Researcher: A surface that mixes oily side chains with acidic loops asks a binder to bury the first without stranding the charges of the second. This one belongs to a DUF6881 domain-containing protein from Chitinophaga, and the binder is a nanobody.

Target: MEYLKISWLHRFEDQPIFLYSEIDNQRFENRKIEIYEDGSFGIANCNFHFGGTALSDLVMPEIADISGDKQFFPELITQAEFELIWNQYYYFLS

Starting nanobody: QVQLVETGGGLVQPGGSLRLSCTASGFTISNKAMTWYRQAPGKQRELVAVINNRNGSPNYTDSVRGRFTISRDNTKNMVYLQMNSLKPEDTAVYYCNVLLSESWGQGTQVTVSS

Modelled complex:
Amino acid sequence: MEYLKISWLHRFEDQPIFLYSEIDNQRFENRKIEIYEDGSFGIANCNFHFGGTALSDLVMPEIADISGDKQFFPELITQAEFELIWNQYYYFLS
Amino acid sequence: QVQLVETGGGLVQPGGSLRLSCTASGFTISNKAMTWYRQAPGKQRELVAVINNRNGSPNYTDSVRGRFTISRDNTKNMVYLQMNSLKPEDTAVYYCNVLLSESWGQGTQVTVSS
Repeated sequence: MEYLKISWLHRFEDQPIFLYSEIDNQRFENRKIEIYEDGSFGIANCNFHFGGTALSDLVMPEIADISGDKQFFPELITQAEFELIWNQYYYFLS
Repeated sequence: QVQLVETGGGLVQPGGSLRLSCTASGFTISNKAMTWYRQAPGKQRELVAVINNRNGSPNYTDSVRGRFTISRDNTKNMVYLQMNSLKPEDTAVYYCNVLLSESWGQGTQVTVSS
């Protein structure tokens, strides 16, 4: 598993500013978190989705390809960092 | 196989209009944020418009806001870009794509010239 945080620099109202993805060895998303500037959020896994967030069935680009668009600031994060954010939002819904 | 096919480009005079279409195949767009990018010769590819899947809300860069309209038809698996009040600066190859995807089509050329 690879864990990715993408910071998206924009002035849009209805697009996430942070995107977190858990990505398998084939680079498909297993879990996803989207965070918006107003504090609203979406999360998804294979069994459910919330907040308009859905898993993509497309391959996630490599970090270098994502960085080619200067609006995006991708970084690899640890599994522990991802789980902290996921549990914060997932338990909020339970 | 994942494909994106852009059509509707052409030569138009300043102040004119064009409607671009994007047909997606091999996946469905309904749960994805869709984008239009453009690339002028010698320049980096730049985002022009995005339409989210959350509520279908469109967003635009400052250079096109008020002139361009992105829309989607999930039942036809298509995305559109209506371009009005075209300027020579809008001359570029236009690409549609899924947000944060590596699958690019060939694009469609838009040329705004007198």

Modeller: All structures and outcomes here are model predictions, with no experimental test behind them. Numbering runs sequentially along each chain, not by an antibody scheme. Every mutation is in the binder, and each design is built on and compared with the best design so far.

Researcher: Is L100Y, in CDR3, a favourable change for binding?

Modeller: No, it is predicted to be unfavourable, so leucine stays. Leucine rests against target I6 and F72. Tyrosine keeps both and reaches target L19 and I66, while binder N31 gains a hydrogen bond to the backbone of target L55. These added contacts don't explain the decline.

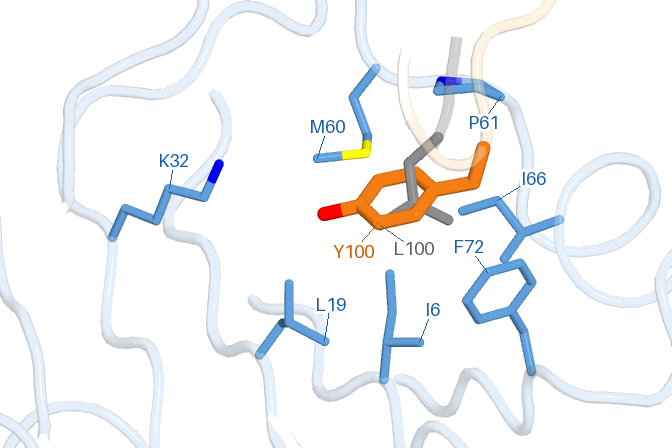
L100Y beside target I6, L19, I66 and F72, with the old side chain gray, the new one orange and target residues blue. Throughout, dashed lines are the polar contacts of just the one model drawn; only those that persist from model to model count as bonds in the text.

Researcher: Evaluate the effect of E102D, also in CDR3, on affinity.

Modeller: Predicted affinity increases, making this the best design so far. Both acids touch target P61 and sit near the like charge of target D65. The shorter side chain may ease that repulsion, but the contacts show no difference.

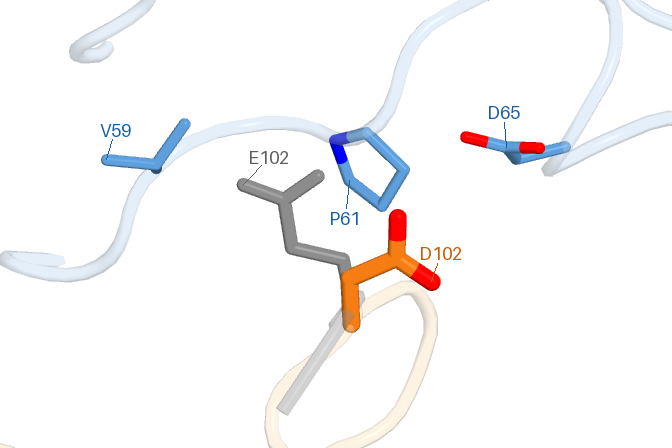
E102D with target P61 and D65.

Researcher: What verdict would you give N59H in CDR2?

Modeller: Strongly unfavourable; modelled binding drops a long way. Asparagine lies against target F12 and hydrogen-bonds to target Q15. Histidine touches target F12 and D14 but loses that bond, and binder L99 leaves target F72. The ring probably cannot reproduce the small amide's geometry, so N59 stays.

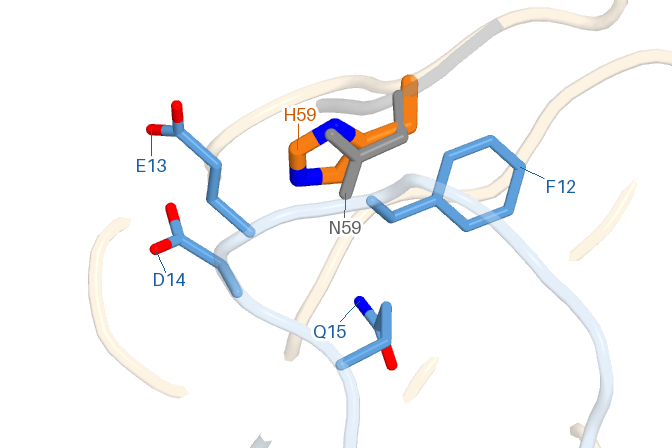
N59H with target F12, D14 and Q15.

Researcher: If we swap in K32H, in CDR1, does the binder hold on any differently?

Modeller: Yes, it is predicted to hold on better, and we carry H32 forward. The binder's lysine forms a salt bridge with target D57 and touches target L58. Histidine keeps L58, hydrogen-bonds to D57 and adds target S56. A compact polar ring may suit this loop better than a flexible charged chain.

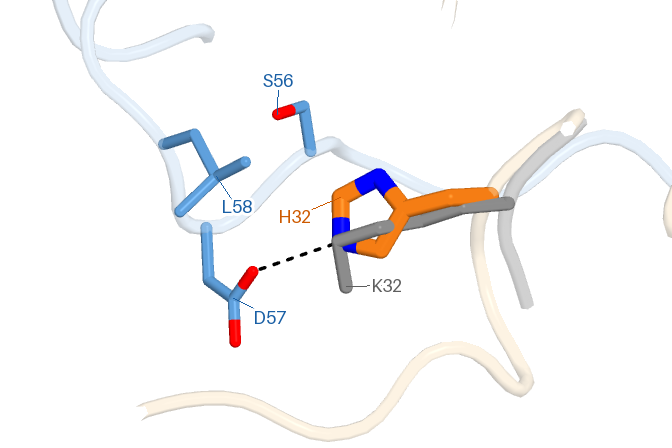
K32H with target S56, D57 and L58.

Researcher: Is R54T, in CDR2, a favourable change?

Modeller: No, the prediction is unfavourable, and R54 stays. Arginine lies against target Y36 and G52 and hydrogen-bonds to target S40 and the G51 backbone. Threonine retains only G52, presumably for lack of reach. Binder Y37 gains contact with target D69, but binder N52 and N59 lose their hydrogen bonds and binder V50 leaves target W8.

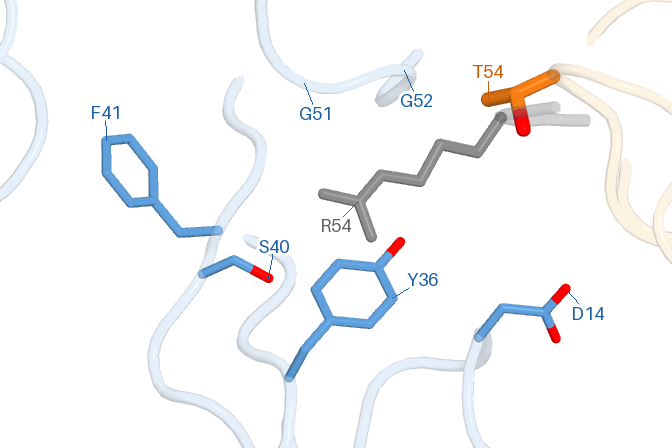
R54T with target Y36, S40, G51 and G52.

Researcher: How does N55L, next door, affect affinity?

Modeller: Computed affinity decreases, so we keep asparagine. It only grazes target D14, and leucine finds no lasting partner, although binder N52 gains contact with target Q15. The contacts explain little; leucine might alter the loop's preferred shape.

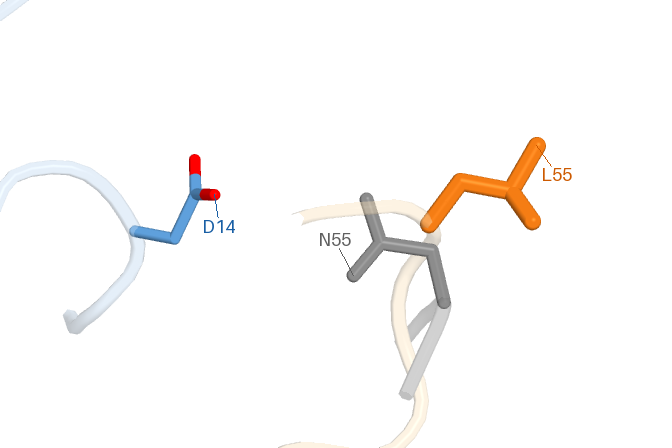
N55L with target D14.

Researcher: What is your verdict on R54L?

Modeller: Unfavourable; predicted binding goes down, and arginine remains. Like threonine, leucine touches only target G52. Binder N52 and N59 again lose hydrogen bonds, and binder S57 leaves target D14. Hydrophobic bulk seems no substitute for arginine's long reach and hydrogen-bonding tip, which may steady the whole of CDR2.

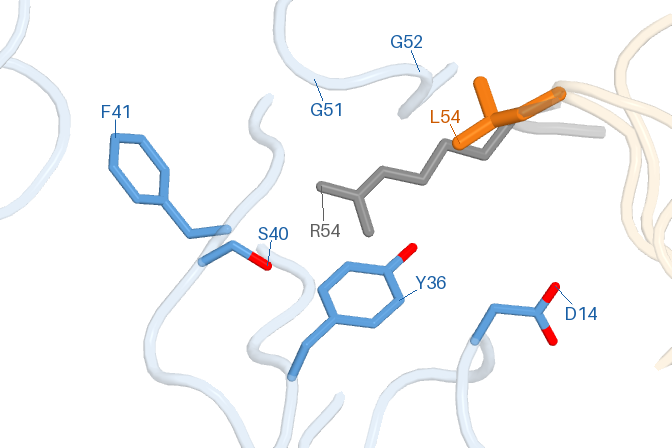
R54L with target Y36, S40, G51 and G52.

Researcher: With H32F swapped in, does the binder's hold change?

Modeller: Yes, it is expected to hold far less well, so H32 stays. Phenylalanine touches target S56 but loses target L58 and cannot hydrogen-bond to target D57. Lysine and histidine both offer that carboxylate a polar partner, which suggests that a ring alone is not enough.

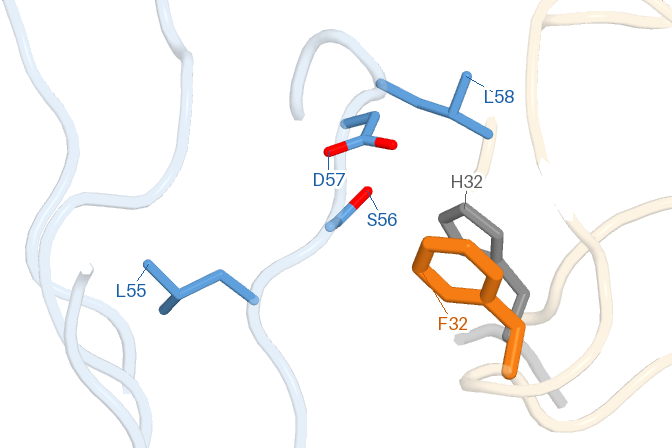
H32F with target S56, D57 and L58.

Researcher: Would N59R be favourable?

Modeller: No, it is predicted to be very unfavourable, and we discard it. Arginine keeps target F12 and forms salt bridges with target E13 and D14, but abandons target Q15. Binder V50 also leaves target W8, binder R54 loses its bond to target S40, and binder S57 leaves D14. The new charge pairs apparently cannot pay for that disruption.

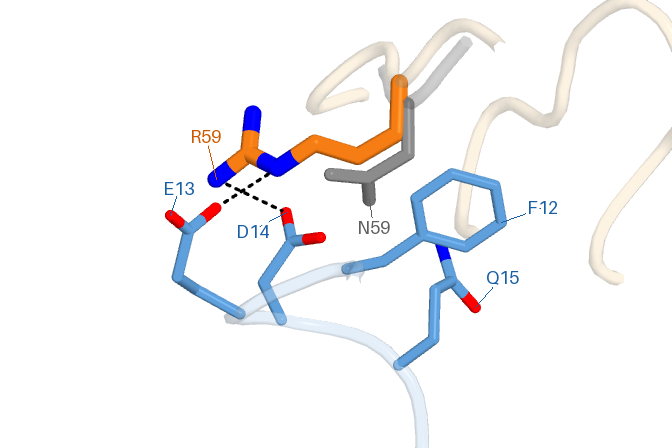
N59R with target F12, E13, D14 and Q15.

Researcher: Evaluate S57G, in CDR2, for affinity.

Modeller: Predicted affinity decreases, so serine stays. In the best design so far, it touches target D14 and hydrogen-bonds to it. Glycine has only a backbone hydrogen bond to target Q15. Losing the hydroxyl, or making the loop more flexible, could account for the cost.

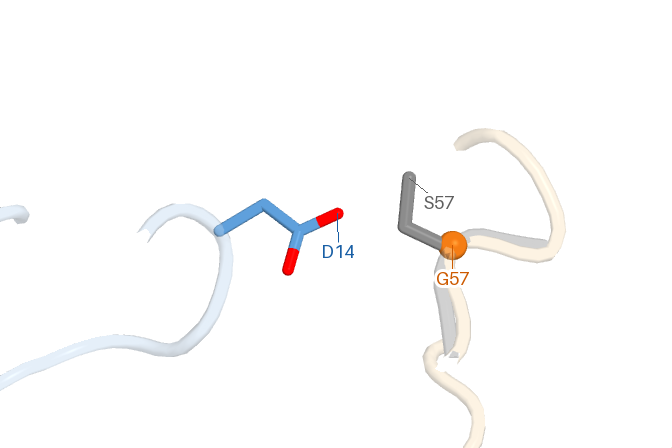
S57G with target D14.

Researcher: And your verdict on S57T?

Modeller: Neutral; modelled binding is about flat, and we retain serine. Threonine preserves the contact and hydrogen bond with target D14, while binder N59 gains a bond to the backbone of target E13. Alongside glycine, this suggests that the hydroxyl is useful and an extra methyl is tolerated.

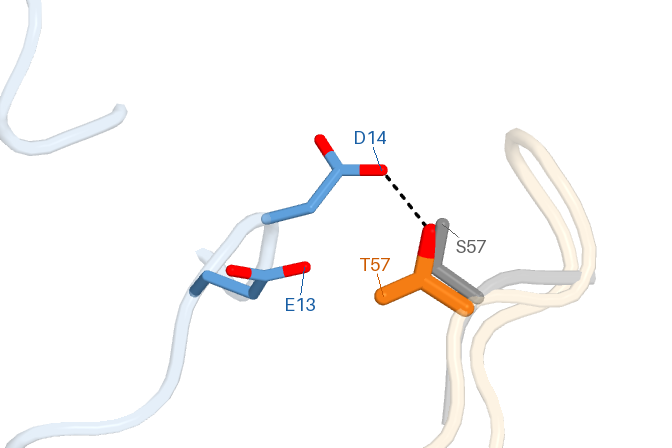
S57T with target E13 and D14.

Researcher: If we swap in N52T, also in CDR2, does the binder hold differently?

Modeller: Yes, its predicted hold is much weaker, so N52 remains. Asparagine hydrogen-bonds to the backbone of target D14, whereas threonine merely touches that residue. The shorter, branched side chain probably cannot place its hydroxyl where the amide reaches.

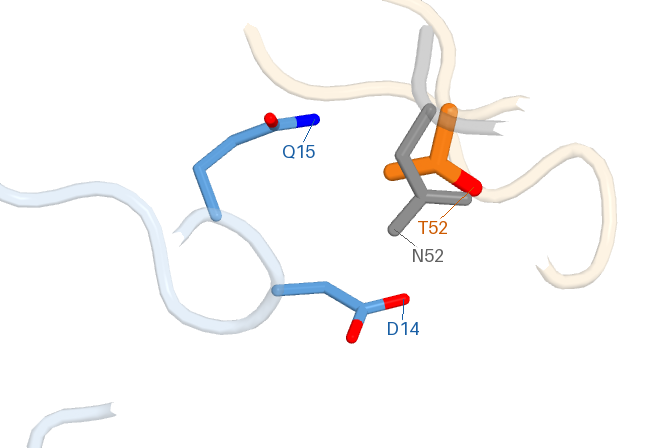
N52T with target D14 and Q15.

Researcher: Is V50L, at the start of CDR2, favourable?

Modeller: No, it is unfavourable in the model, and we keep valine. Valine nestles against target W8, F12 and Q15. Leucine loses F12, and binder L47 loses target Q71. Both side chains are hydrophobic, so shape is the likely cause, with the longer one fitting less snugly.

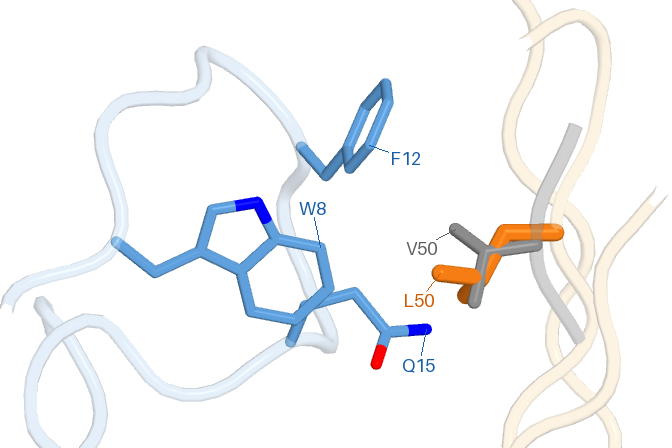
V50L with target W8, F12 and Q15.

Researcher: What does D102K do to affinity?

Modeller: It has no discernible effect on predicted affinity, so D102 stays. Lysine turns the repulsion with target D65 into a salt bridge but leaves target P61. Binder V2 also leaves target L58, and binder N53 and S57 lose hydrogen bonds to the target's G52 backbone and D14, respectively. These losses may cancel the gain.

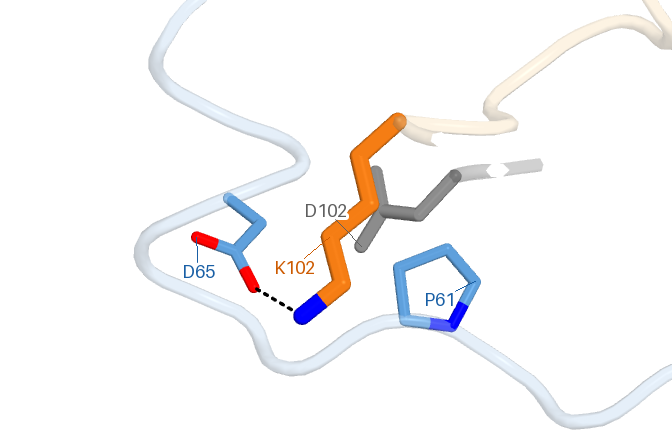
D102K with target P61 and D65.

Researcher: What verdict does N59K get?

Modeller: Strongly unfavourable; predicted binding falls sharply, and asparagine stays. The model cannot place this complex reliably, so there are no lysine contacts to set against asparagine's hold on target F12 and Q15. Histidine, arginine and lysine all fare badly, suggesting a need for a small, neutral amide despite the nearby acids.

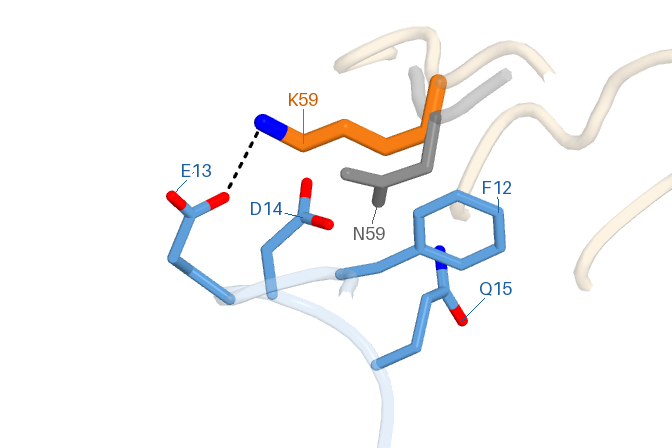
N59K with target F12, E13, D14 and Q15.

Researcher: If we swap L100Y into the best design so far, does the hold change?

Modeller: Yes, it is predicted to hold on better, and we keep Y100. Tyrosine preserves leucine's contacts with target I6 and F72 and adds target M60 and I66. Binder T28 gains hydrogen bonds to target D57, and binder Y37 gains contact with target D69. The same mutation was unfavourable before H32 and D102 were present. They may let the ring settle differently, towards target M60 instead of L19, but neither is isolated as the cause.

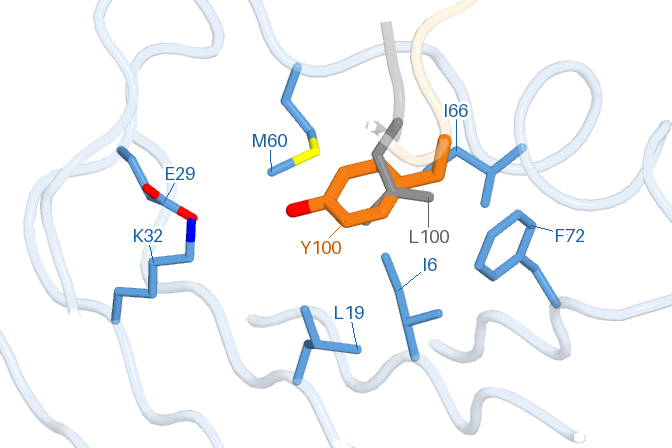
L100Y with target I6, M60, I66 and F72.

Researcher: Is N55P+D102A a favourable change?

Modeller: Yes, the pair is predicted to be favourable, and both carry forward. Proline, like the asparagine before it, has no persistent target contact, but may stiffen CDR2. Alanine gives up target P61 and still touches target D65, without the repulsion.

CDR2's contacts also shift. Binder N52 and S57 gain hydrogen bonds to target Q15, and binder N53 settles against target G52. Binder R54 lets go of target G51 and G52, and S57 loses its bond to target D14. Because the mutations arrive together, neither can take the credit alone.

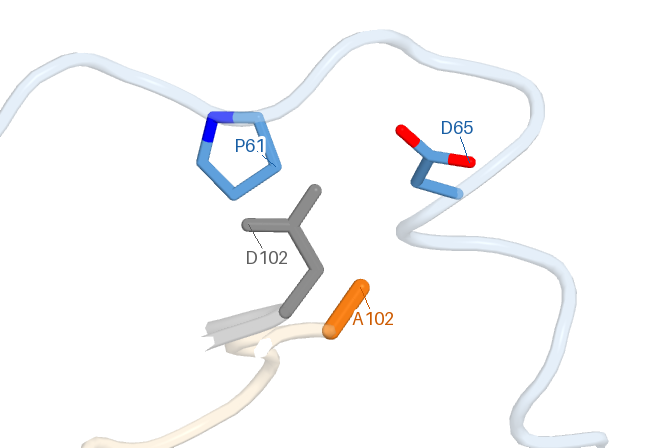
D102A with target P61 and D65.

Researcher: Which design is best overall?

Modeller: That last one, which differs from the start by K32H+N55P+L100Y+E102A. It is predicted to bind far better than the starting nanobody, and its interface is modelled with confidence.

Final nanobody: QVQLVETGGGLVQPGGSLRLSCTASGFTISNHAMTWYRQAPGKQRELVAVINNRPGSPNYTDSVRGRFTISRDNTKNMVYLQMNSLKPEDTAVYYCNVLYSASWGQGTQVTVSS

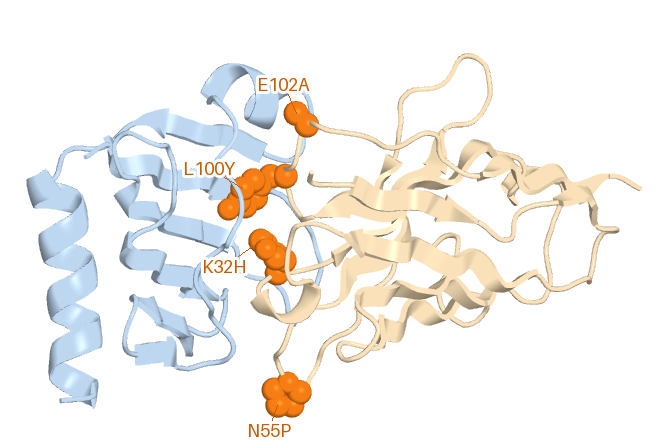
The final complex, with the target pale blue, the binder pale orange and side chains that differ from the start as orange spheres.

Researcher: What does this target want from a binder?

Modeller: The predictions favour well-fitted hydrophobic side chains surrounded by precisely placed polar ones. Binder V50 and L99 cover target W8 and its aromatic neighbours, while binder V2, F27 and V98 gather around target L58, though of these only V50 is varied. Tyrosine at binder position 100 suits the patch of target I6, M60, I66 and F72, but only in the later background.

For the polar contacts, the predictions favour binder H32 facing target D57, binder N52 and N59 against the loop carrying target D14 and Q15, a small hydroxyl at binder position 57, and binder R54 reaching target Y36 and S40. Binder P55 and A102 are supported as a pair.

On the binder, they argue against phenylalanine at 32, leucine at 50 or 55, threonine at 52, shorter side chains at 54, glycine at 57, and larger or basic residues at 59. Adding positive charge opposite this target's acids brings no predicted gain at either 59 or 102; preserving the fit and the existing hydrogen bonds appears to matter more.